Interviewer: The target is a DUF721 domain-containing protein from Hydrocarboniphaga: MHDDAVSLIGTLRQQPHPLRDLIERAERISALDNALRQWTQEPWFQSIRLANIRGDTVVLFASNAAALVPLRYRQQELLSFLRDSLKLSCTRLETKVRLSVNRRFTRV

The starting design is a 74-residue minibinder: MSEEEKEKELEEAVEILERIIEKGGKSGSSIDIYEIYVFFDLLSDEAEEYGSAKARRLKRRVDEALEEIERALQ

How does it sit?

Designer: Its second helix runs across the target, with Y34 and Y37 against target F61 and V101, and F39 and L42 against the helix bearing target L22 and A26. Its first helix covers target L8, L12 and L19, while a loop and the third helix meet the target's tail around F105. All these structures and binding changes are computed predictions, not observations.

Interviewer: What does mutating the binder with I33M+D41E do?

Designer: Predicted affinity increases, and this becomes the working design. M33 keeps isoleucine's contacts along target S100 to F105. The longer E41 gives up target F61 and R98, keeps the salt bridge to K96 and adds a hydrogen bond to N52. Its reach may help, though neither mutation is tested alone.

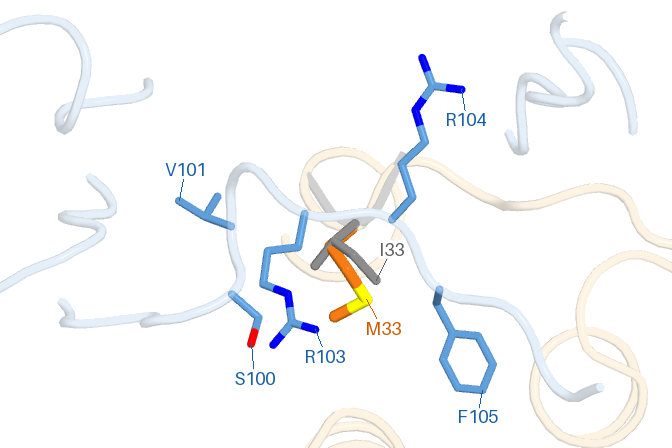
I33M beside target S100, V101 and R103 to F105, with the old side chain gray, the new one orange and target residues blue. Only one of the repeated predictions is pictured each time, with dashes for its possible hydrogen bonds; the text counts only contacts that most of the models share.

Interviewer: What about I31F+D32Q+E35M+D45L?

Designer: That mutant ranks far lower, and the pose shifts. M35 loses glutamate's hydrogen bonds to target S7 and L8, and F31 loses the backbone pairing with target F105. L45 trades salt bridges to target R25 and R54 for packing near F61. Greasy contacts seem a poor substitute for these directional bonds.

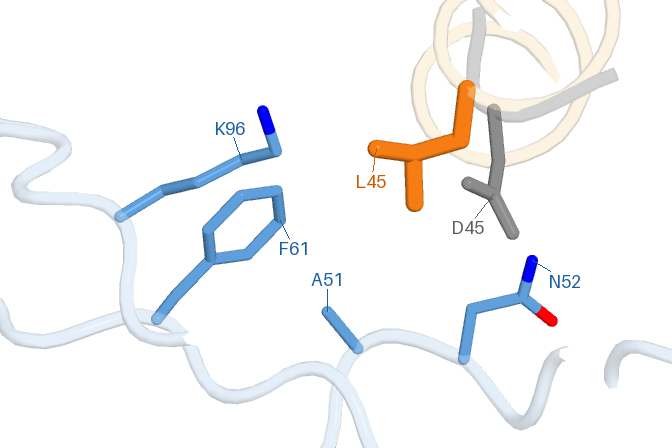
D45L near target A51, N52, F61 and K96, with the old binder laid onto the new pose.

Interviewer: And E9P+I16Y+F39Y?

Designer: Predicted affinity is essentially unchanged. In the first helix, P9 settles against target P18 and L19, and Y16 exchanges target L12 for P18. Y39 hydrogen-bonds to target H17 but leaves L8. Gains and losses may cancel, and we keep the working design.

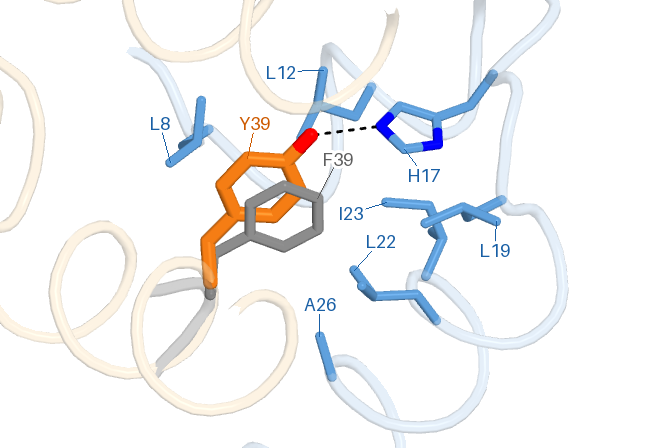
F39Y among target L8, L12, H17, L19, L22, I23 and A26.

Interviewer: How does E22Q+F39K compare?

Designer: It ranks about level, so it isn't adopted. Binder position 22 only grazes target R107 either way. K39 gives up the ring's packing against target L8, L12 and L22, surprisingly without a net cost. Perhaps phenylalanine contributes less than its contacts suggest.

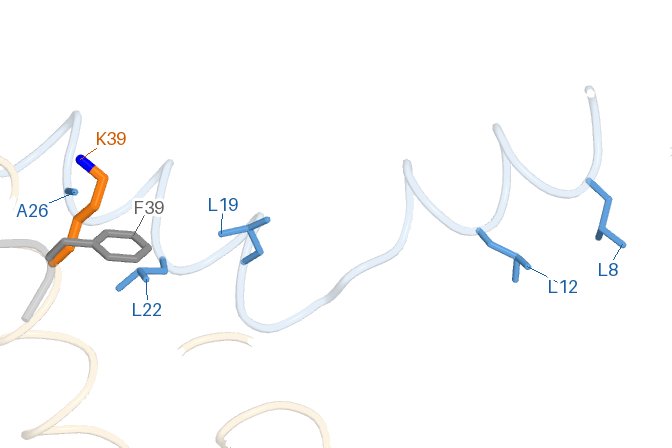
F39K beside target L8, L12, L19, L22 and A26.

Interviewer: What happens with G24S+S29M+L43G?

Designer: Predicted affinity is much lower. S24 and M29 gain hydrogen bonds to target R107, but M29 drops serine's bond to target D4. G43 nearly loses touch with target L22. Glycine also tends to destabilize helices, so it may undermine the binder's central one.

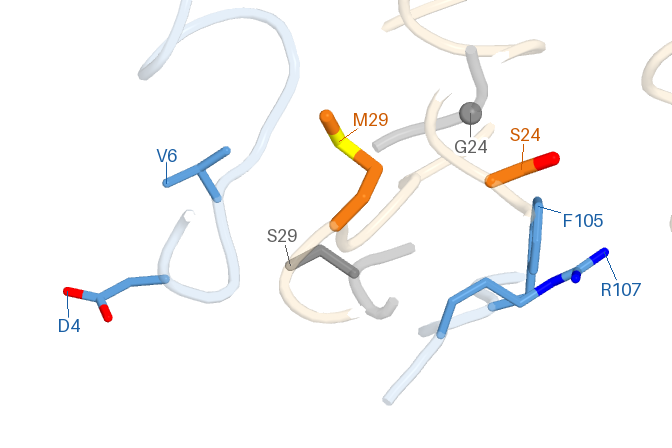
S29M and G24S near target D4, V6, F105 and R107.

Interviewer: And I16A+S29E+S30N+E35F?

Designer: This is expected to be a weaker binder. In the loop, E29 and N30 lose the serines' hydrogen bonds to the backbone of target D4 and V6. F35 reaches target I9 and S30 but cannot replace glutamate's bonds to S7 and L8. The hold on the target's N-terminal stretch probably loosens.

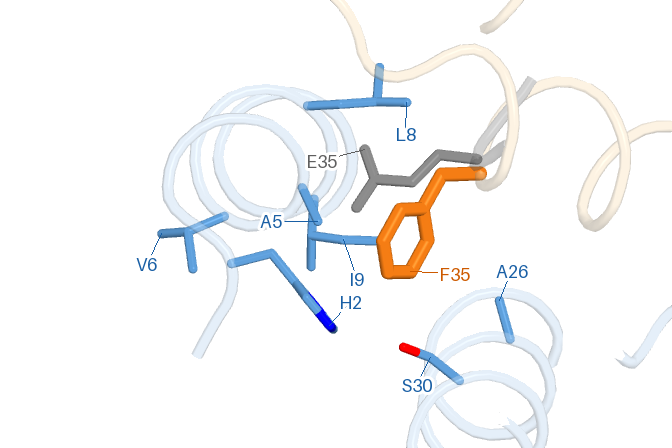
E35F with target H2, A5, V6, L8, I9, A26 and S30.

Interviewer: What does the model make of E12R+I16Y+Y34W+E35A?

Designer: The mutant is far less likely to bind, by the model, and its pose moves. W34 keeps tyrosine's packing partners and adds target S30 and A51, but loses the backbone bond to V101. A35 forfeits the bonds to target S7 and L8. The larger ring may displace the helix just as that tether disappears.

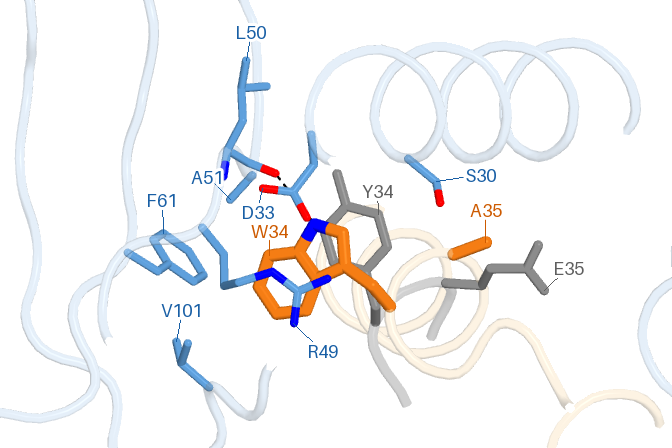
Y34W and E35A with target S30, D33, R49, L50, A51, F61 and V101.

Interviewer: How about E12V+I31Y+E70D?

Designer: The ranking hardly moves, and the working design stays. Y31 preserves the backbone bond to target F105 and adds packing on V6, S7 and L8, though binder E35 loses its bond to target S7. V12 touches target H17, and D70 remains peripheral. The extra packing brings no apparent net benefit.

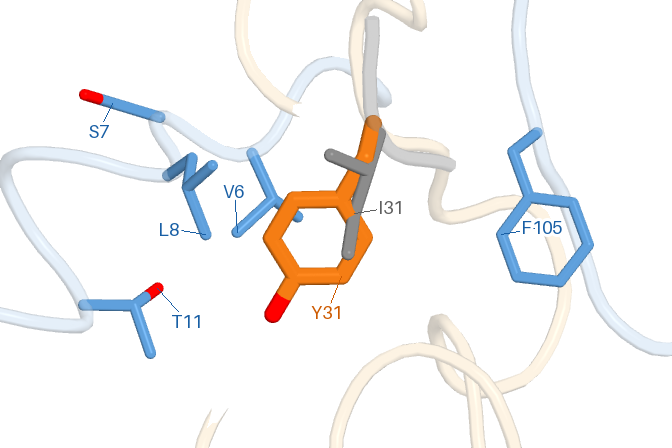
I31Y beside target V6, S7, L8, T11 and F105.

Interviewer: And L17I+S30R+I31H+E46T?

Designer: Predicted affinity holds steady, so these aren't kept. R30 and H31 retain backbone bonds to target V6 and F105, suggesting that the loop tolerates some new side chains while that pairing survives. I17 gains target L12, whereas T46 loses a salt bridge to target R25.

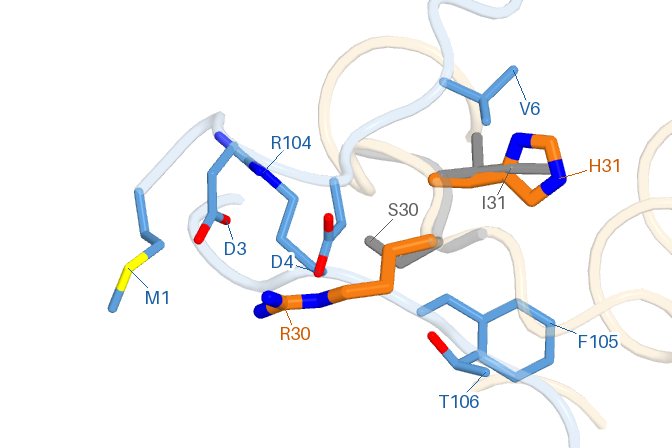
S30R and I31H near target M1, D3, D4, V6 and R104 to T106.

Interviewer: What comes of A13T+S30E+Y34M+V38L?

Designer: Predicted affinity decreases sharply, and the binder repositions. M34 loses tyrosine's contacts with target D33, R49, L50 and F61, while L38 leaves target A26 and I29 for F105. E30 has no lasting contact. The second helix appears to lose its seat, although no single mutation can be blamed.

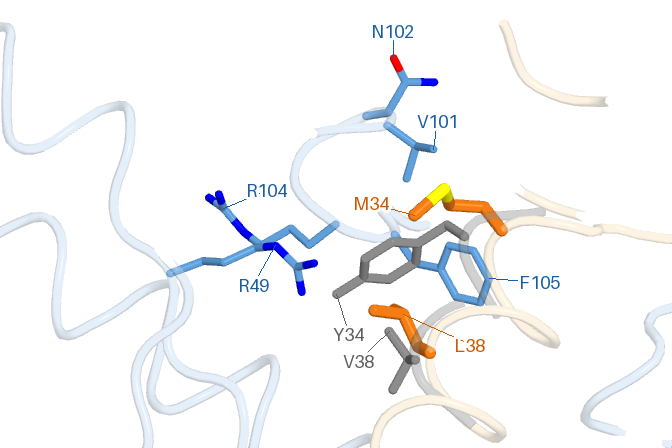
Y34M and V38L near target R49, V101, N102, R104 and F105, with the old binder laid onto the new pose.

Interviewer: What about F39L+E46R+L73M?

Designer: It ranks higher and becomes the working design. L39 keeps target L8 and L12 and exchanges L22 for I9 and A26, perhaps fitting this hydrophobic patch better than a rigid ring. R46 switches the salt bridge from target R25 to D21. In the third helix, M73 adds target S100. Any of these could contribute.

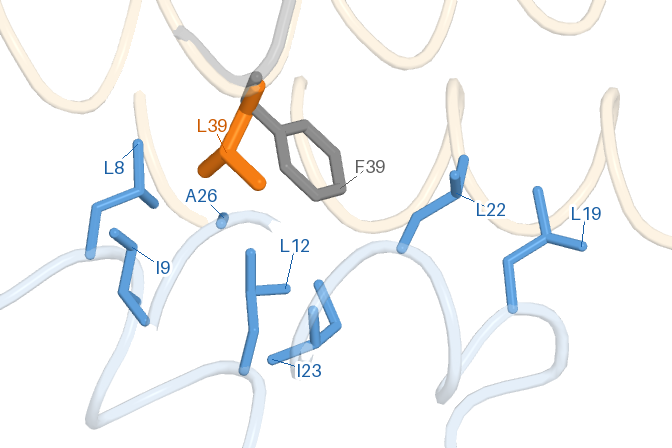
F39L among target L8, I9, L12, L19, L22, I23 and A26.

Interviewer: And I20K+Y34E?

Designer: Predicted affinity is lower. E34 retains the backbone bond to target V101, but loses L50 and F61 and puts negative charge near target D33, which is probably repulsive. K20 brings a charge to a largely nonpolar patch and loses target L12.

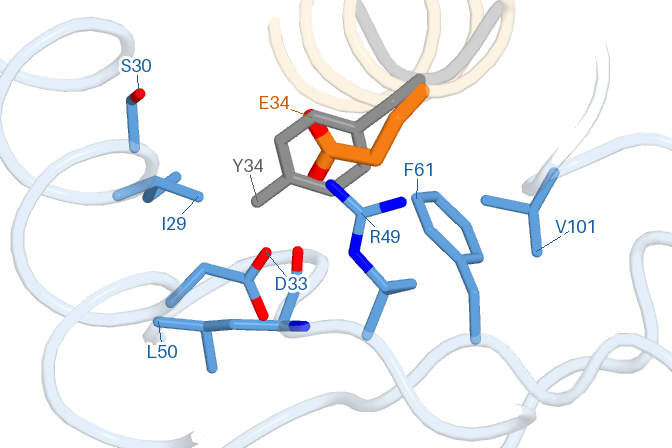
Y34E with target I29, S30, D33, R49, L50, F61 and V101.

Interviewer: How does I31V+E35M+S44M fare?

Designer: The model expects a weaker binder. M35 touches target A26 instead of S7, L8 and I9, losing the hydrogen bond to the L8 backbone. V31 still pairs with target F105 but no longer reaches L8, and position 44 stays off the interface. Losing hold around target L8 is the likely cost.

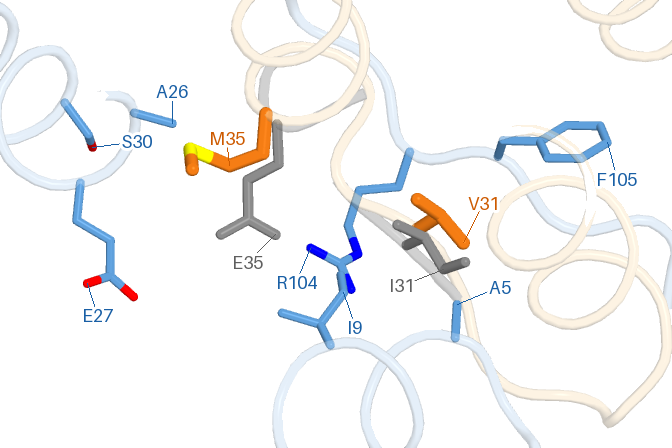
E35M and I31V with target A5, I9, A26, E27, S30, R104 and F105.

Interviewer: And L42V+I69Y?

Designer: That ranks much lower. V42 swaps target I29 for L22, and Y69 meets target F105 as isoleucine does, while binder I21 loses target L8 and F105. These changes don't readily explain so large a drop. Valine's poorer fit in helices or crowding by tyrosine might matter.

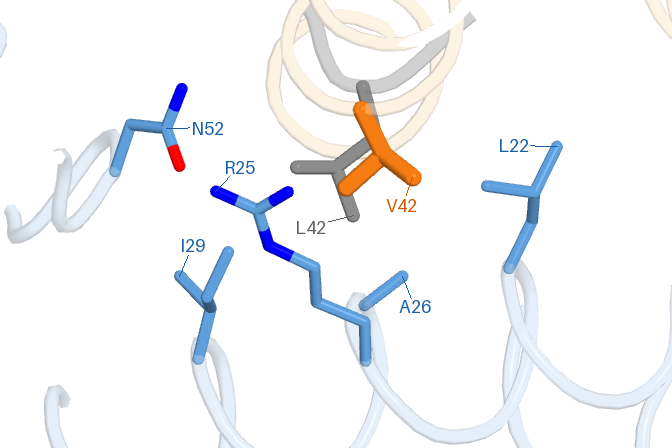
L42V beside target L22, R25, A26, I29 and N52.

Interviewer: What does E9R+I16A+S29E+M33L do?

Designer: Predicted affinity decreases. R9 leaves target P18 and L19, A16 trades target H17 and P18 for L19, and E29 leaves target V6. Branched L33 keeps its backbone bond to target R103 but loses V101 and R104. Packing thins in several places, which may add up.

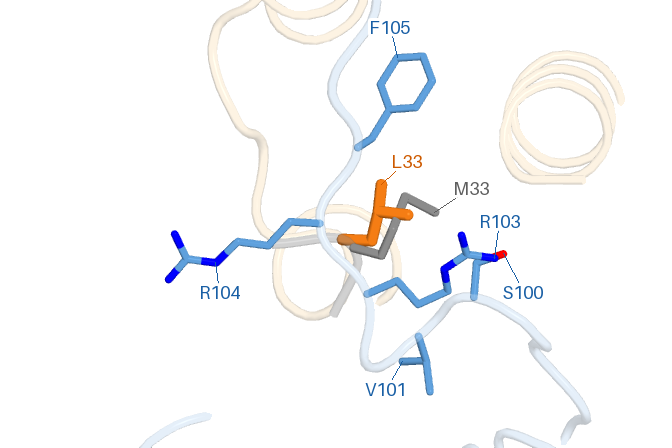
M33L beside target S100, V101 and R103 to F105.

Interviewer: How about E12L+S30G+Y37Q+E41V?

Designer: By the model, it is less likely to bind. V41 touches target F61 but cannot make glutamate's bonds to N52, R54 and K96. Q37 hydrogen-bonds to target R98 and S100 yet loses V101, and G30 loses the pairing with target V6. The new contacts apparently don't compensate.

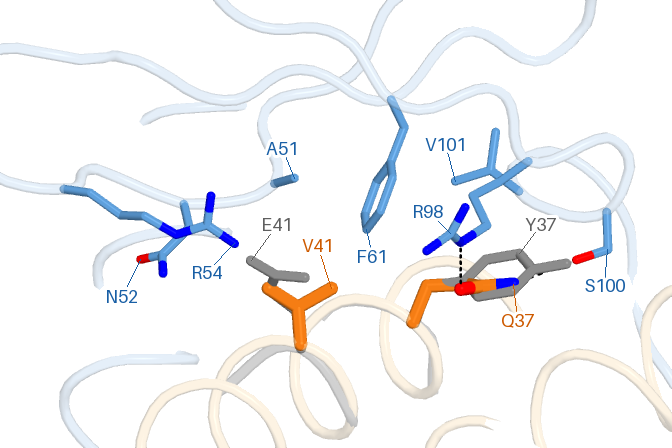
Y37Q and E41V with target A51, N52, R54, F61, R98, S100 and V101.

Interviewer: And A13L+R46N?

Designer: This mutant ranks lower. L13 adds target L22 to its contact with L19. N46 hydrogen-bonds to target R25 but loses the D21 salt bridge and L22 packing. Since threonine at 46 appears in a neutral mutant, crowding by L13 could matter as much as the lost arginine.

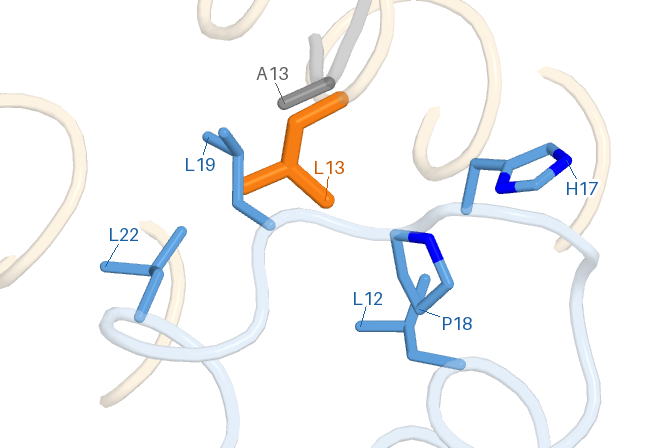
A13L near target L12, H17, P18, L19 and L22.

Interviewer: What happens with K8R+G24I+G25I+K26E?

Designer: It is expected to be a stronger binder, and becomes the working design. Where the glycines offer almost nothing, I24 now touches target V6 and I25 lies against target F105, T106 and R107. E26 makes a backbone hydrogen bond with target R107, while R8 stays off the interface. The first helix plausibly gains by covering both ends of the target chain.

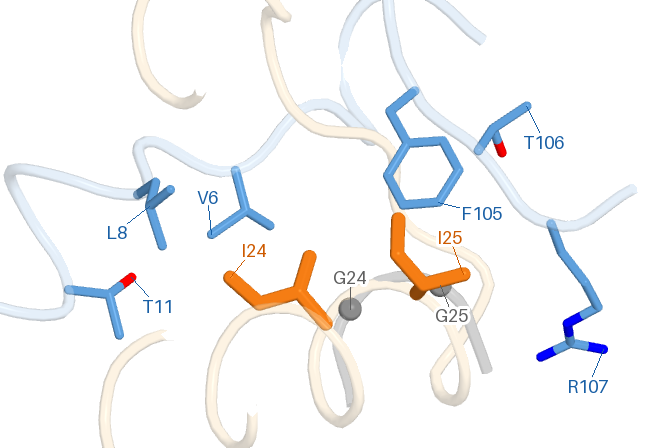
G25I and G24I with target V6, L8, T11 and F105 to R107.

Interviewer: And S30E+I36S+Y37F?

Designer: Predicted affinity is far lower. E30 gains a salt bridge to target R104 but loses the backbone bond to D4, and F37 keeps tyrosine's partners. S36 loses target F105, as does binder I21. A weakened hydrophobic cradle around that ring is a plausible cause, though it isn't isolated.

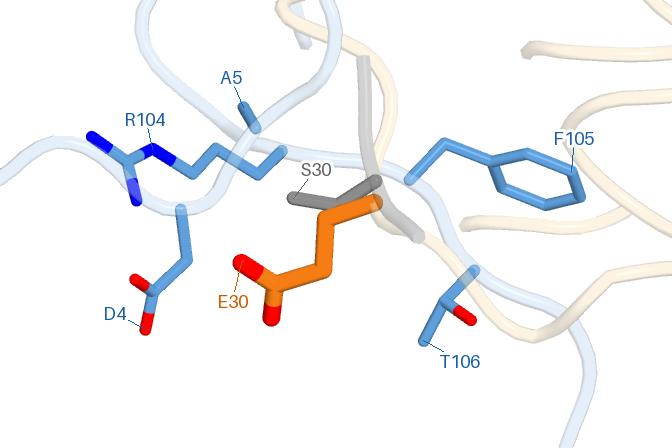
S30E near target D4, A5 and R104 to T106.

Interviewer: Which design comes out best?

Designer: The one carrying K8R+G24I+G25I+K26E+I33M+F39L+D41E+E46R+L73M. It ranks far higher than the start, and its interface is confidently predicted: MSEEEKERELEEAVEILERIIEKIIESGSSIDMYEIYVLFELLSDRAEEYGSAKARRLKRRVDEALEEIERAMQ

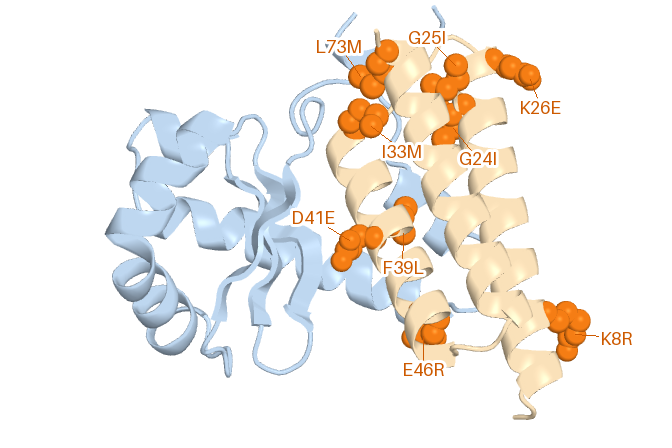
The final complex, with the target pale blue, the binder pale orange and side chains that differ from the start as orange spheres.

Interviewer: So what does this target want from a binder?

Designer: The predictions favor a firmly seated second helix, with Y34 against target L50, F61 and V101, Y37 beside it, and E35 hydrogen-bonding near target L8. Every mutant replacing one of these ranks lower, though always alongside other mutations.

They also favor matching each patch's chemistry. Binder V38, L39, L42 and L43 suit the nonpolar faces of the target's helices. Acidic E41 and D45 suit target N52, R54 and K96, and R46 meets target D21. Binder I21, I25, M33, I36, I69 and M73 surround target F105 with hydrophobic side chains, while I24 covers target V6. The loop at binder 30 and 31 accepts some variety, but does best with its backbone paired to target V6 and F105.

By the model, the things to avoid are negative charge near target D33, nonpolar replacements for the second helix's interface acids, and trimming the side chains at binder 36, 42 and 43.